Replacements in a minibinder against a MaoC-like protein

An aspartate on a short helix lay at the centre of the site on the target, a MaoC-like domain-containing protein from Actinomycetes, with other acidic residues, prolines and a glycine-containing loop nearby. All structures and effects of sequence changes described here were inferred by computation, and none was measured.

Target sequence: MTAPKPVRADGLWADDLSIGQTFTSGTYRMEKSEMLDFAEHYDPQPYHLDEDAAVGTFFNGLVASGWHTSAVSMRLSVEAFPVATGIVGAGGEFTWPSATVAGDELHVEMTIKDLRWSKSRPDQAILSVGSRTLNQDGQVRQSGTMNLLAWRRP

Starting sequence of the 92-residue binder: FKREISEGVEEILERARRIAEGEGDPEARKALKAFVAFMRKAAARYPADMAEGLLEQVAASMLANGKISREVYEELEEIVEELAEQLRREEQ

The predicted pose of the binder on its target:
Amino acid sequence: MTAPKPVRADGLWADDLSIGQTFTSGTYRMEKSEMLDFAEHYDPQPYHLDEDAAVGTFFNGLVASGWHTSAVSMRLSVEAFPVATGIVGAGGEFTWPSATVAGDELHVEMTIKDLRWSKSRPDQAILSVGSRTLNQDGQVRQSGTMNLLAWRRP
Amino acid sequence: FKREISEGVEEILERARRIAEGEGDPEARKALKAFVAFMRKAAARYPADMAEGLLEQVAASMLANGKISREVYEELEEIVEELAEQLRREEQ
């Protein structure tokens, strides 16, 4: 079966990947205004909308929606992991060990946990990629695993 | 969505402020002052129904987390209802 048309010049193919290989992004600064805008559109809970509203709630302070942290993490993953076909997701699981706050400078660290070639589609592999999103102080804001499709170089 | 705070809304906010200032427990007073600050912002920022829902969520959370008494919570719920009714009238 022929690999999909590449979307990135000089991108990586499954042949280029090894278990244990790591990828690291640059940084993304979480701006308060962006956190508020995201929450208004997608996750309008008091502790994501206003610092005073957050007082006395579970977080007791303004924090970003976990889904916002996930969106930024995906942006950083696209940057860090330059797959020739683009990242083609087949699922994943994530947790939020701590909440992201305004001013956090986030980056992702990705590790190839597993790579298995398909027996029925010999040019296709399934990757298991561990990922952590950390701020400038090393606090983990998101942790998890993505399952991705990858292809052998045509 | 933004609006100016009316005289009617100011009177409602003042009732909530007096509850906050009358609270003897420092933790409760801190939470109540933050709640009043949020009431003012919500009244200016959101449609009446949304402001009401957000304020009800915060008040309920303060009660559940032991920050305010049930009596204070019930007073706040009455004030939030009045605020929402005032805001709905102003939206006409």

The binder's second helix faced that aspartate, target D52, along with D50 and V55. Its third helix lay over target P46, L49 and T57. Each variant was compared with the parent sequence, the best design at the time.

The first variant changed F to Q at position 38, Y to V at 46 and S to A at 61. F38 had rested against target D50, D52 and A53, Y46 had grazed E40 and L49, and S61 had touched T57. With these replacements, the predicted association seemed to deteriorate. No reliable placement of the binder emerged. Losing aromatic surface may have mattered, but the effects could not be separated.

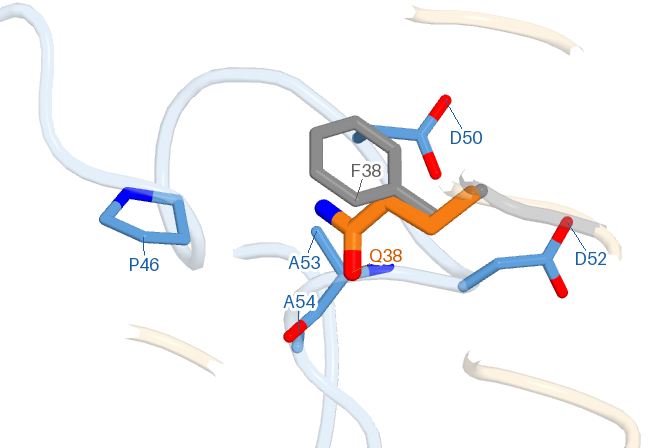
F38Q laid onto the parent's pose near target P46, D50, D52, A53 and A54, with the old side chain gray, the new one orange and target residues blue. In every panel, a dashed line is a polar contact in that particular model; a bond that most other predictions lack is treated as absent in the text.

Next came A to L at position 31, where the alanine had just reached target V55. The variant's predicted engagement with the target faded. Its position on the target was uncertain, so crowding by leucine remained only a possible explanation.

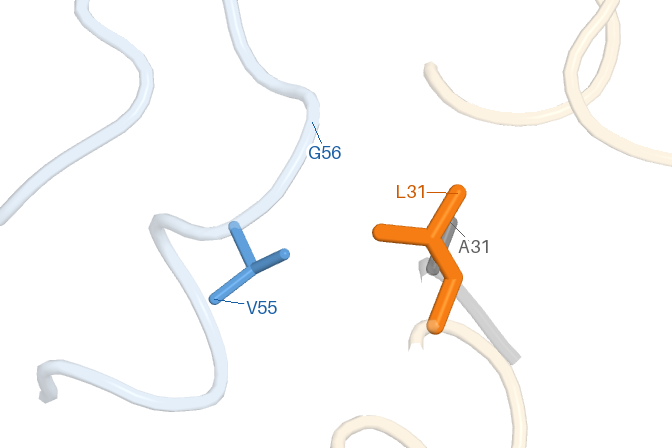
A31L beside target V55 and G56.

Another variant changed V to I at position 58 and S to Y at 61. The valine had lain against target P46 and A53, and the serine against T57. Following these replacements, predicted binding was reduced. The complex could not be modelled with confidence. Both side chains had grown, perhaps beyond the room under the third helix.

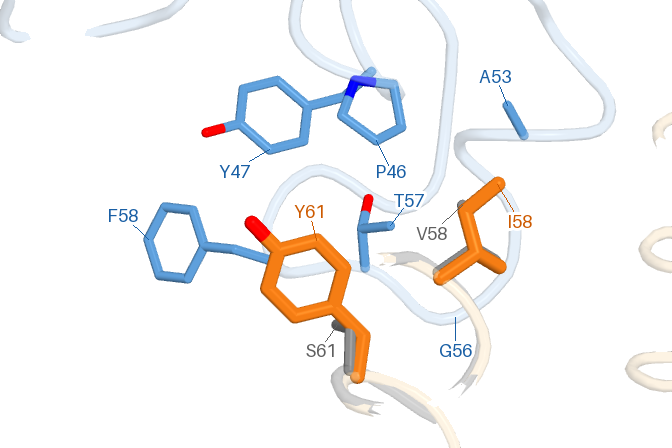
S61Y and V58I near target P46, Y47, A53, G56, T57 and F58.

R to K at position 45 was paired with M to I at 62. The arginine had formed a salt bridge with target D50, and the methionine had brushed G56. All told, this variant was predicted to bind more strongly, and it became the parent sequence. K45 bridged to target E40 instead, and I62 settled against G56. Binder K30 reached target V55 and binder N65 gained a hydrogen bond to the T57 backbone, while binder K41 kept its salt bridges but stopped nestling against D50. Lysine may have helped by engaging an acid that had lacked a charged partner.

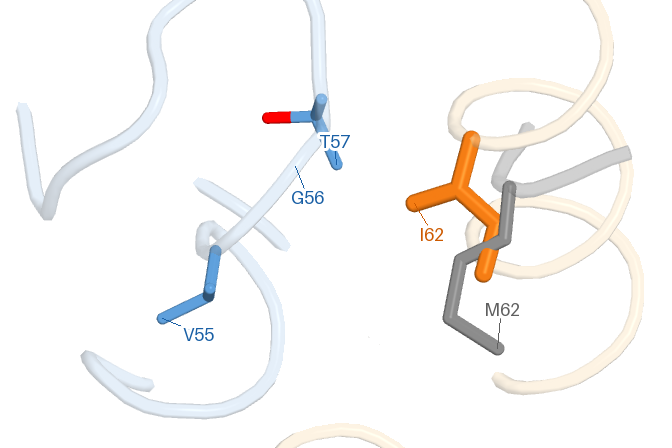
M62I near target V55, G56 and T57.

A to R at position 37 altered a residue that had touched target D52. With arginine adopted, the target was expected to be held more tightly, and the replacement was kept. R37 preserved the contact and added a salt bridge to D52. That charge pairing probably explained the gain, which came even though binder I62 drew away from G56.

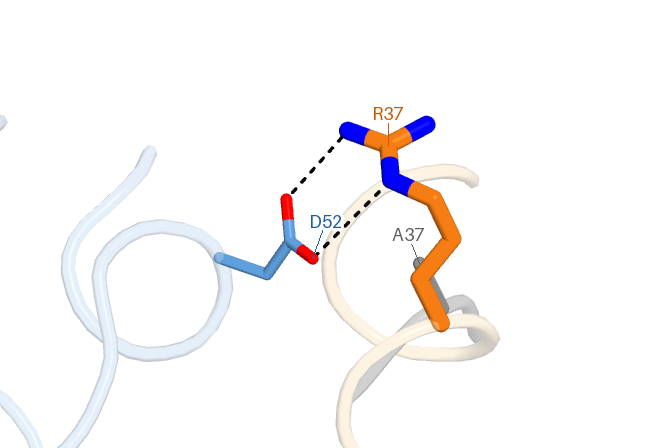
A37R beside target D52.

The next variant changed E to R at position 52, L to Y at 54 and K to T at 67. Binder E52 had made no lasting contact, L54 had covered target Q45, P46 and L49, and K67 had leaned on G56. The modelled association seemed to improve, and all three were carried forward. Y54 lay against P46 and L49, T67 added a hydrogen bond to the G56 backbone, and R52 stayed clear of the target. Binder A31, F38 and N65 gained contact with target V55, P46 and T57, respectively. Threonine's short polar side chain plausibly suited the exposed backbone, although no replacement could be credited alone.

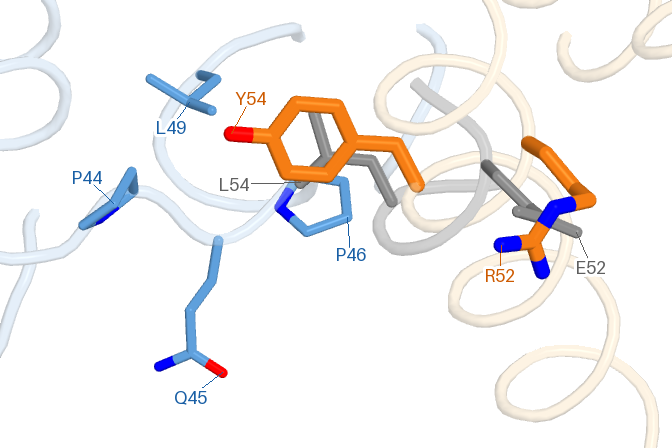
L54Y and E52R, with target P44, Q45, P46 and L49.

L to I at position 13 fell in the first helix, away from the interface. Predicted engagement weakened. Isoleucine also made no steady contact, so the interface did not explain the loss; its branched shape may have suited the helix less well.

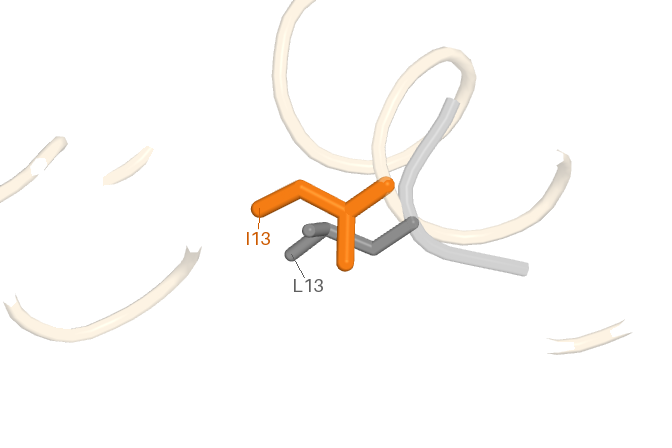
L13I, with no target residue close enough to draw.

G to R at position 53 came with V to A at 58. The glycine had had no steady partner, while the valine had touched target P46 and A53. Following these replacements, predicted binding was enhanced, giving a new parent sequence. R53 remained out of contact and A58 kept only P46. Binder Y46 gained a hydrogen bond to target E40, Y54 moved from P46 to P44, and F38 left P46. The smaller alanine may have let the binder reseat, but arginine could also have steadied the helix or complemented the acidic site.

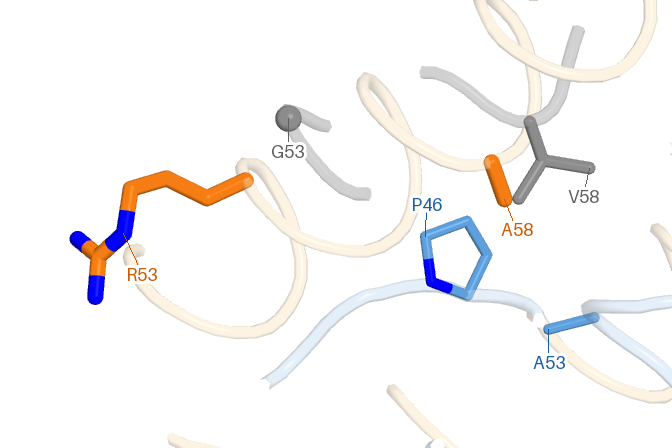
V58A and G53R, with target P46 and A53.

K to L at position 45 altered the residue that had bridged to target E40. All told, the variant was predicted to bind much more weakly. No dependable binding arrangement was found. Leucine could not pair with an acid, which suggested that positive charge here was important.

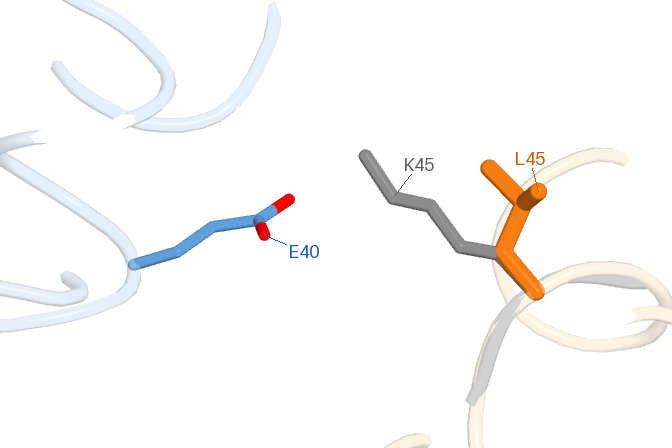
K45L laid onto the parent's pose beside target E40.

F to Y at position 38 modified the ring lying against target D50, D52 and A53. With tyrosine, the target was expected to be held about equally tightly, and the parent sequence stayed. Y38 touched the same residues, so the ring apparently did the work and the hydroxyl added little.

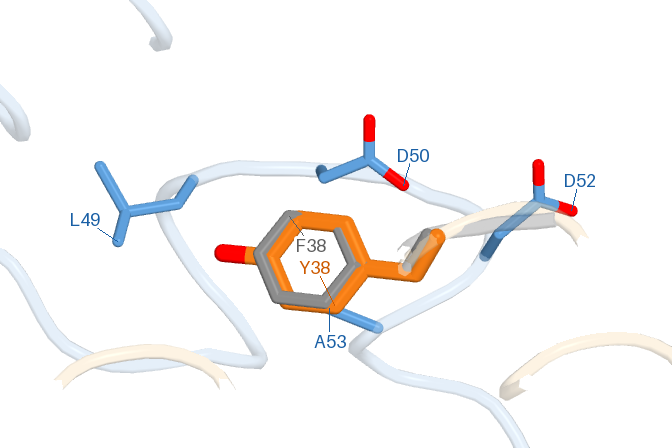
F38Y near target L49, D50, D52 and A53.

E to I at position 77 involved a fourth-helix residue with no steady target contact. The predicted association seemed to hold. Isoleucine was likewise off the interface, and it was not retained.

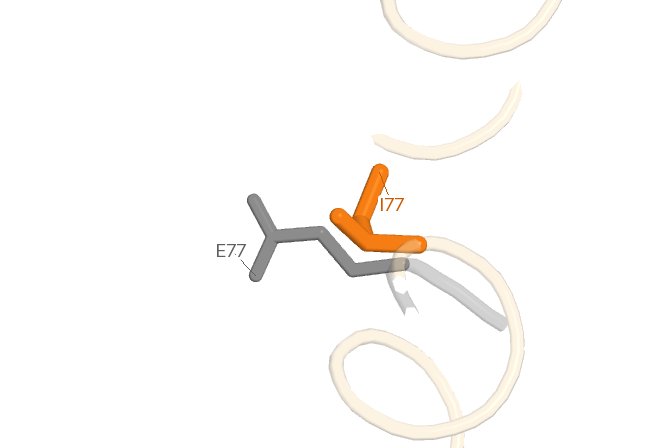
E77I, with no target residue within drawing range.

A further variant changed K to E at position 30, A to V at 58 and L to Y at 63. K30 had touched target V55, A58 had touched P46, and L63 had had no steady partner. Predicted engagement faded sharply. E30 still met V55, V58 regained A53, and Y63 stayed out of contact. Binder F38 and Y54 returned to target P46, while Y46 lost its hydrogen bond to E40. Valine may have undone the earlier reseating, and a new negative charge near an acidic site may have added to the cost.

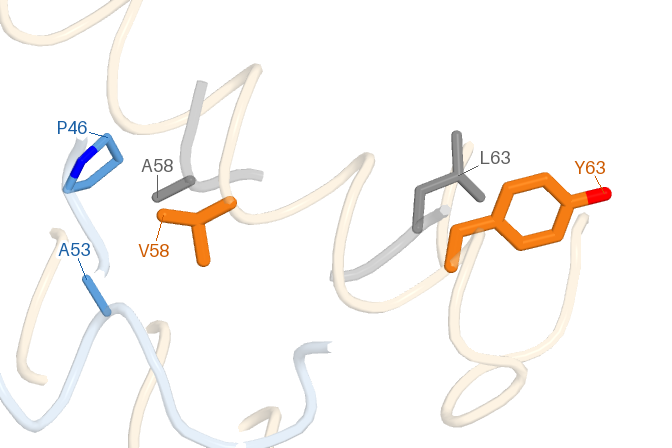
A58V and L63Y, with target P46 and A53.

A to G at position 84 lay in the fourth helix, clear of the target. Following it, predicted binding was essentially unaltered, and the parent sequence was kept. Glycine made no contact either, and any loosening of the helix seemed not to reach the interface.

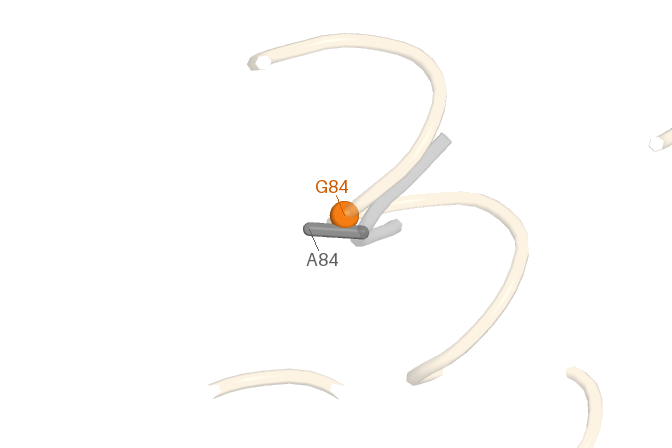
A84G, with no target residue near enough to show.

E to G at position 7, L to Y at 63 and E to R at 78 all involved residues without steady target contacts. All told, the variant was predicted to bind about the same, and it was set aside. None of the new residues engaged the target. This made Y63 a less likely cause of the earlier sharp loss.

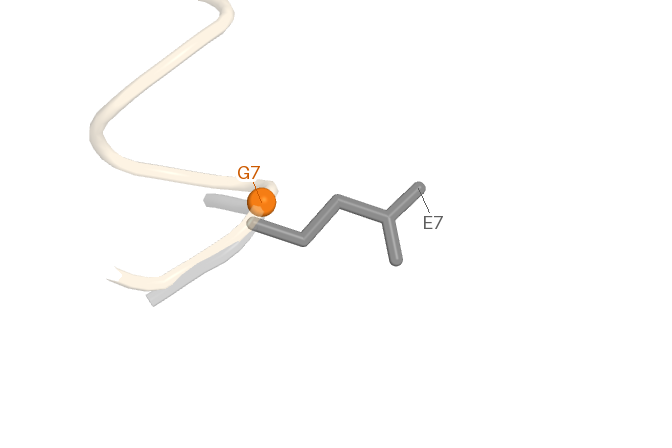
E7G, with no target residue close enough to draw.

R to E at position 37 was combined with K to R at 45 and Y to F at 54. R37 had bridged to target D52, K45 had bridged to E40, and Y54 had rested on P44 and L49. With these adopted, the target was expected to be held more weakly. E37 still touched D52 but lost the salt bridge, R45 turned back to D50, and binder Y46 lost its bond to E40. F54 kept the tyrosine's contacts. Like charges at D52 and the release of E40 were the likelier causes, though neither was isolated.

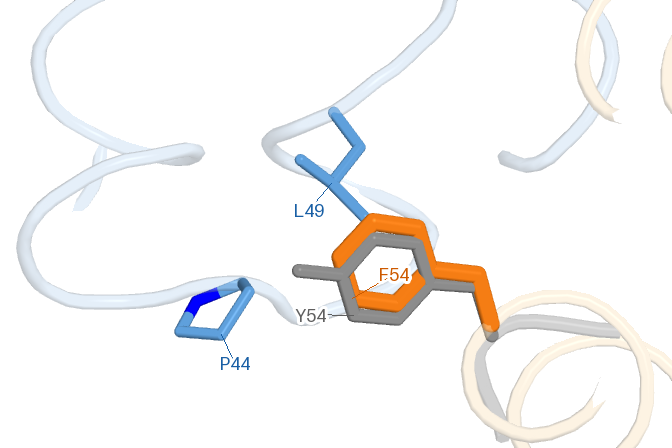
Y54F beside target P44 and L49.

The best design was the parent sequence established by G53R and V58A, which also carried A37R, R45K, E52R, L54Y, M62I and K67T. Its interface was modelled with confidence, and its predicted binding was far better than that of the start.

Final sequence: FKREISEGVEEILERARRIAEGEGDPEARKALKAFVRFMRKAAAKYPADMARRYLEQAAASILANGTISREVYEELEEIVEELAEQLRREEQ

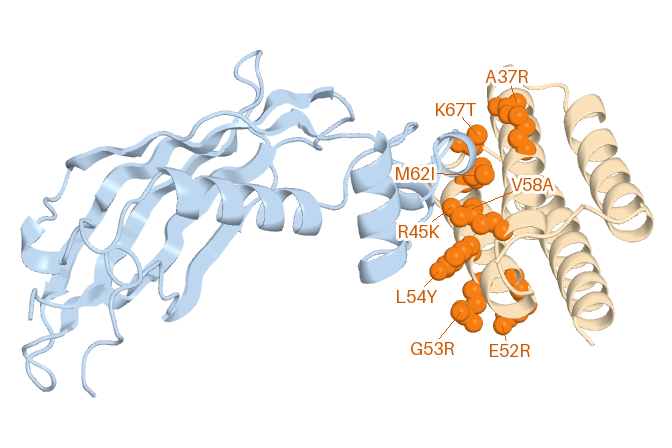
The final complex, with the target pale blue, the binder pale orange and side chains that differ from the start as orange spheres.

The predictions favored positive side chains facing the target's acids: arginine at binder position 37 for D52, lysine at 41 for D50 and D52, and lysine at 45 for E40, alongside a hydrogen bond from Y46. They accepted phenylalanine or tyrosine at 38. The best design also placed an aromatic ring at 54 over target P44 and L49, small residues at 31, 34, 58 and 61, and polar N65 and T67 along the backbone of target G56 and T57, although these choices were mostly tested in groups or left unvaried. The predictions disfavored leucine at 31 or 45, isoleucine at 13 and, on evidence from combined replacements, acids at 30 or 37 and extra bulk at 58 or 61.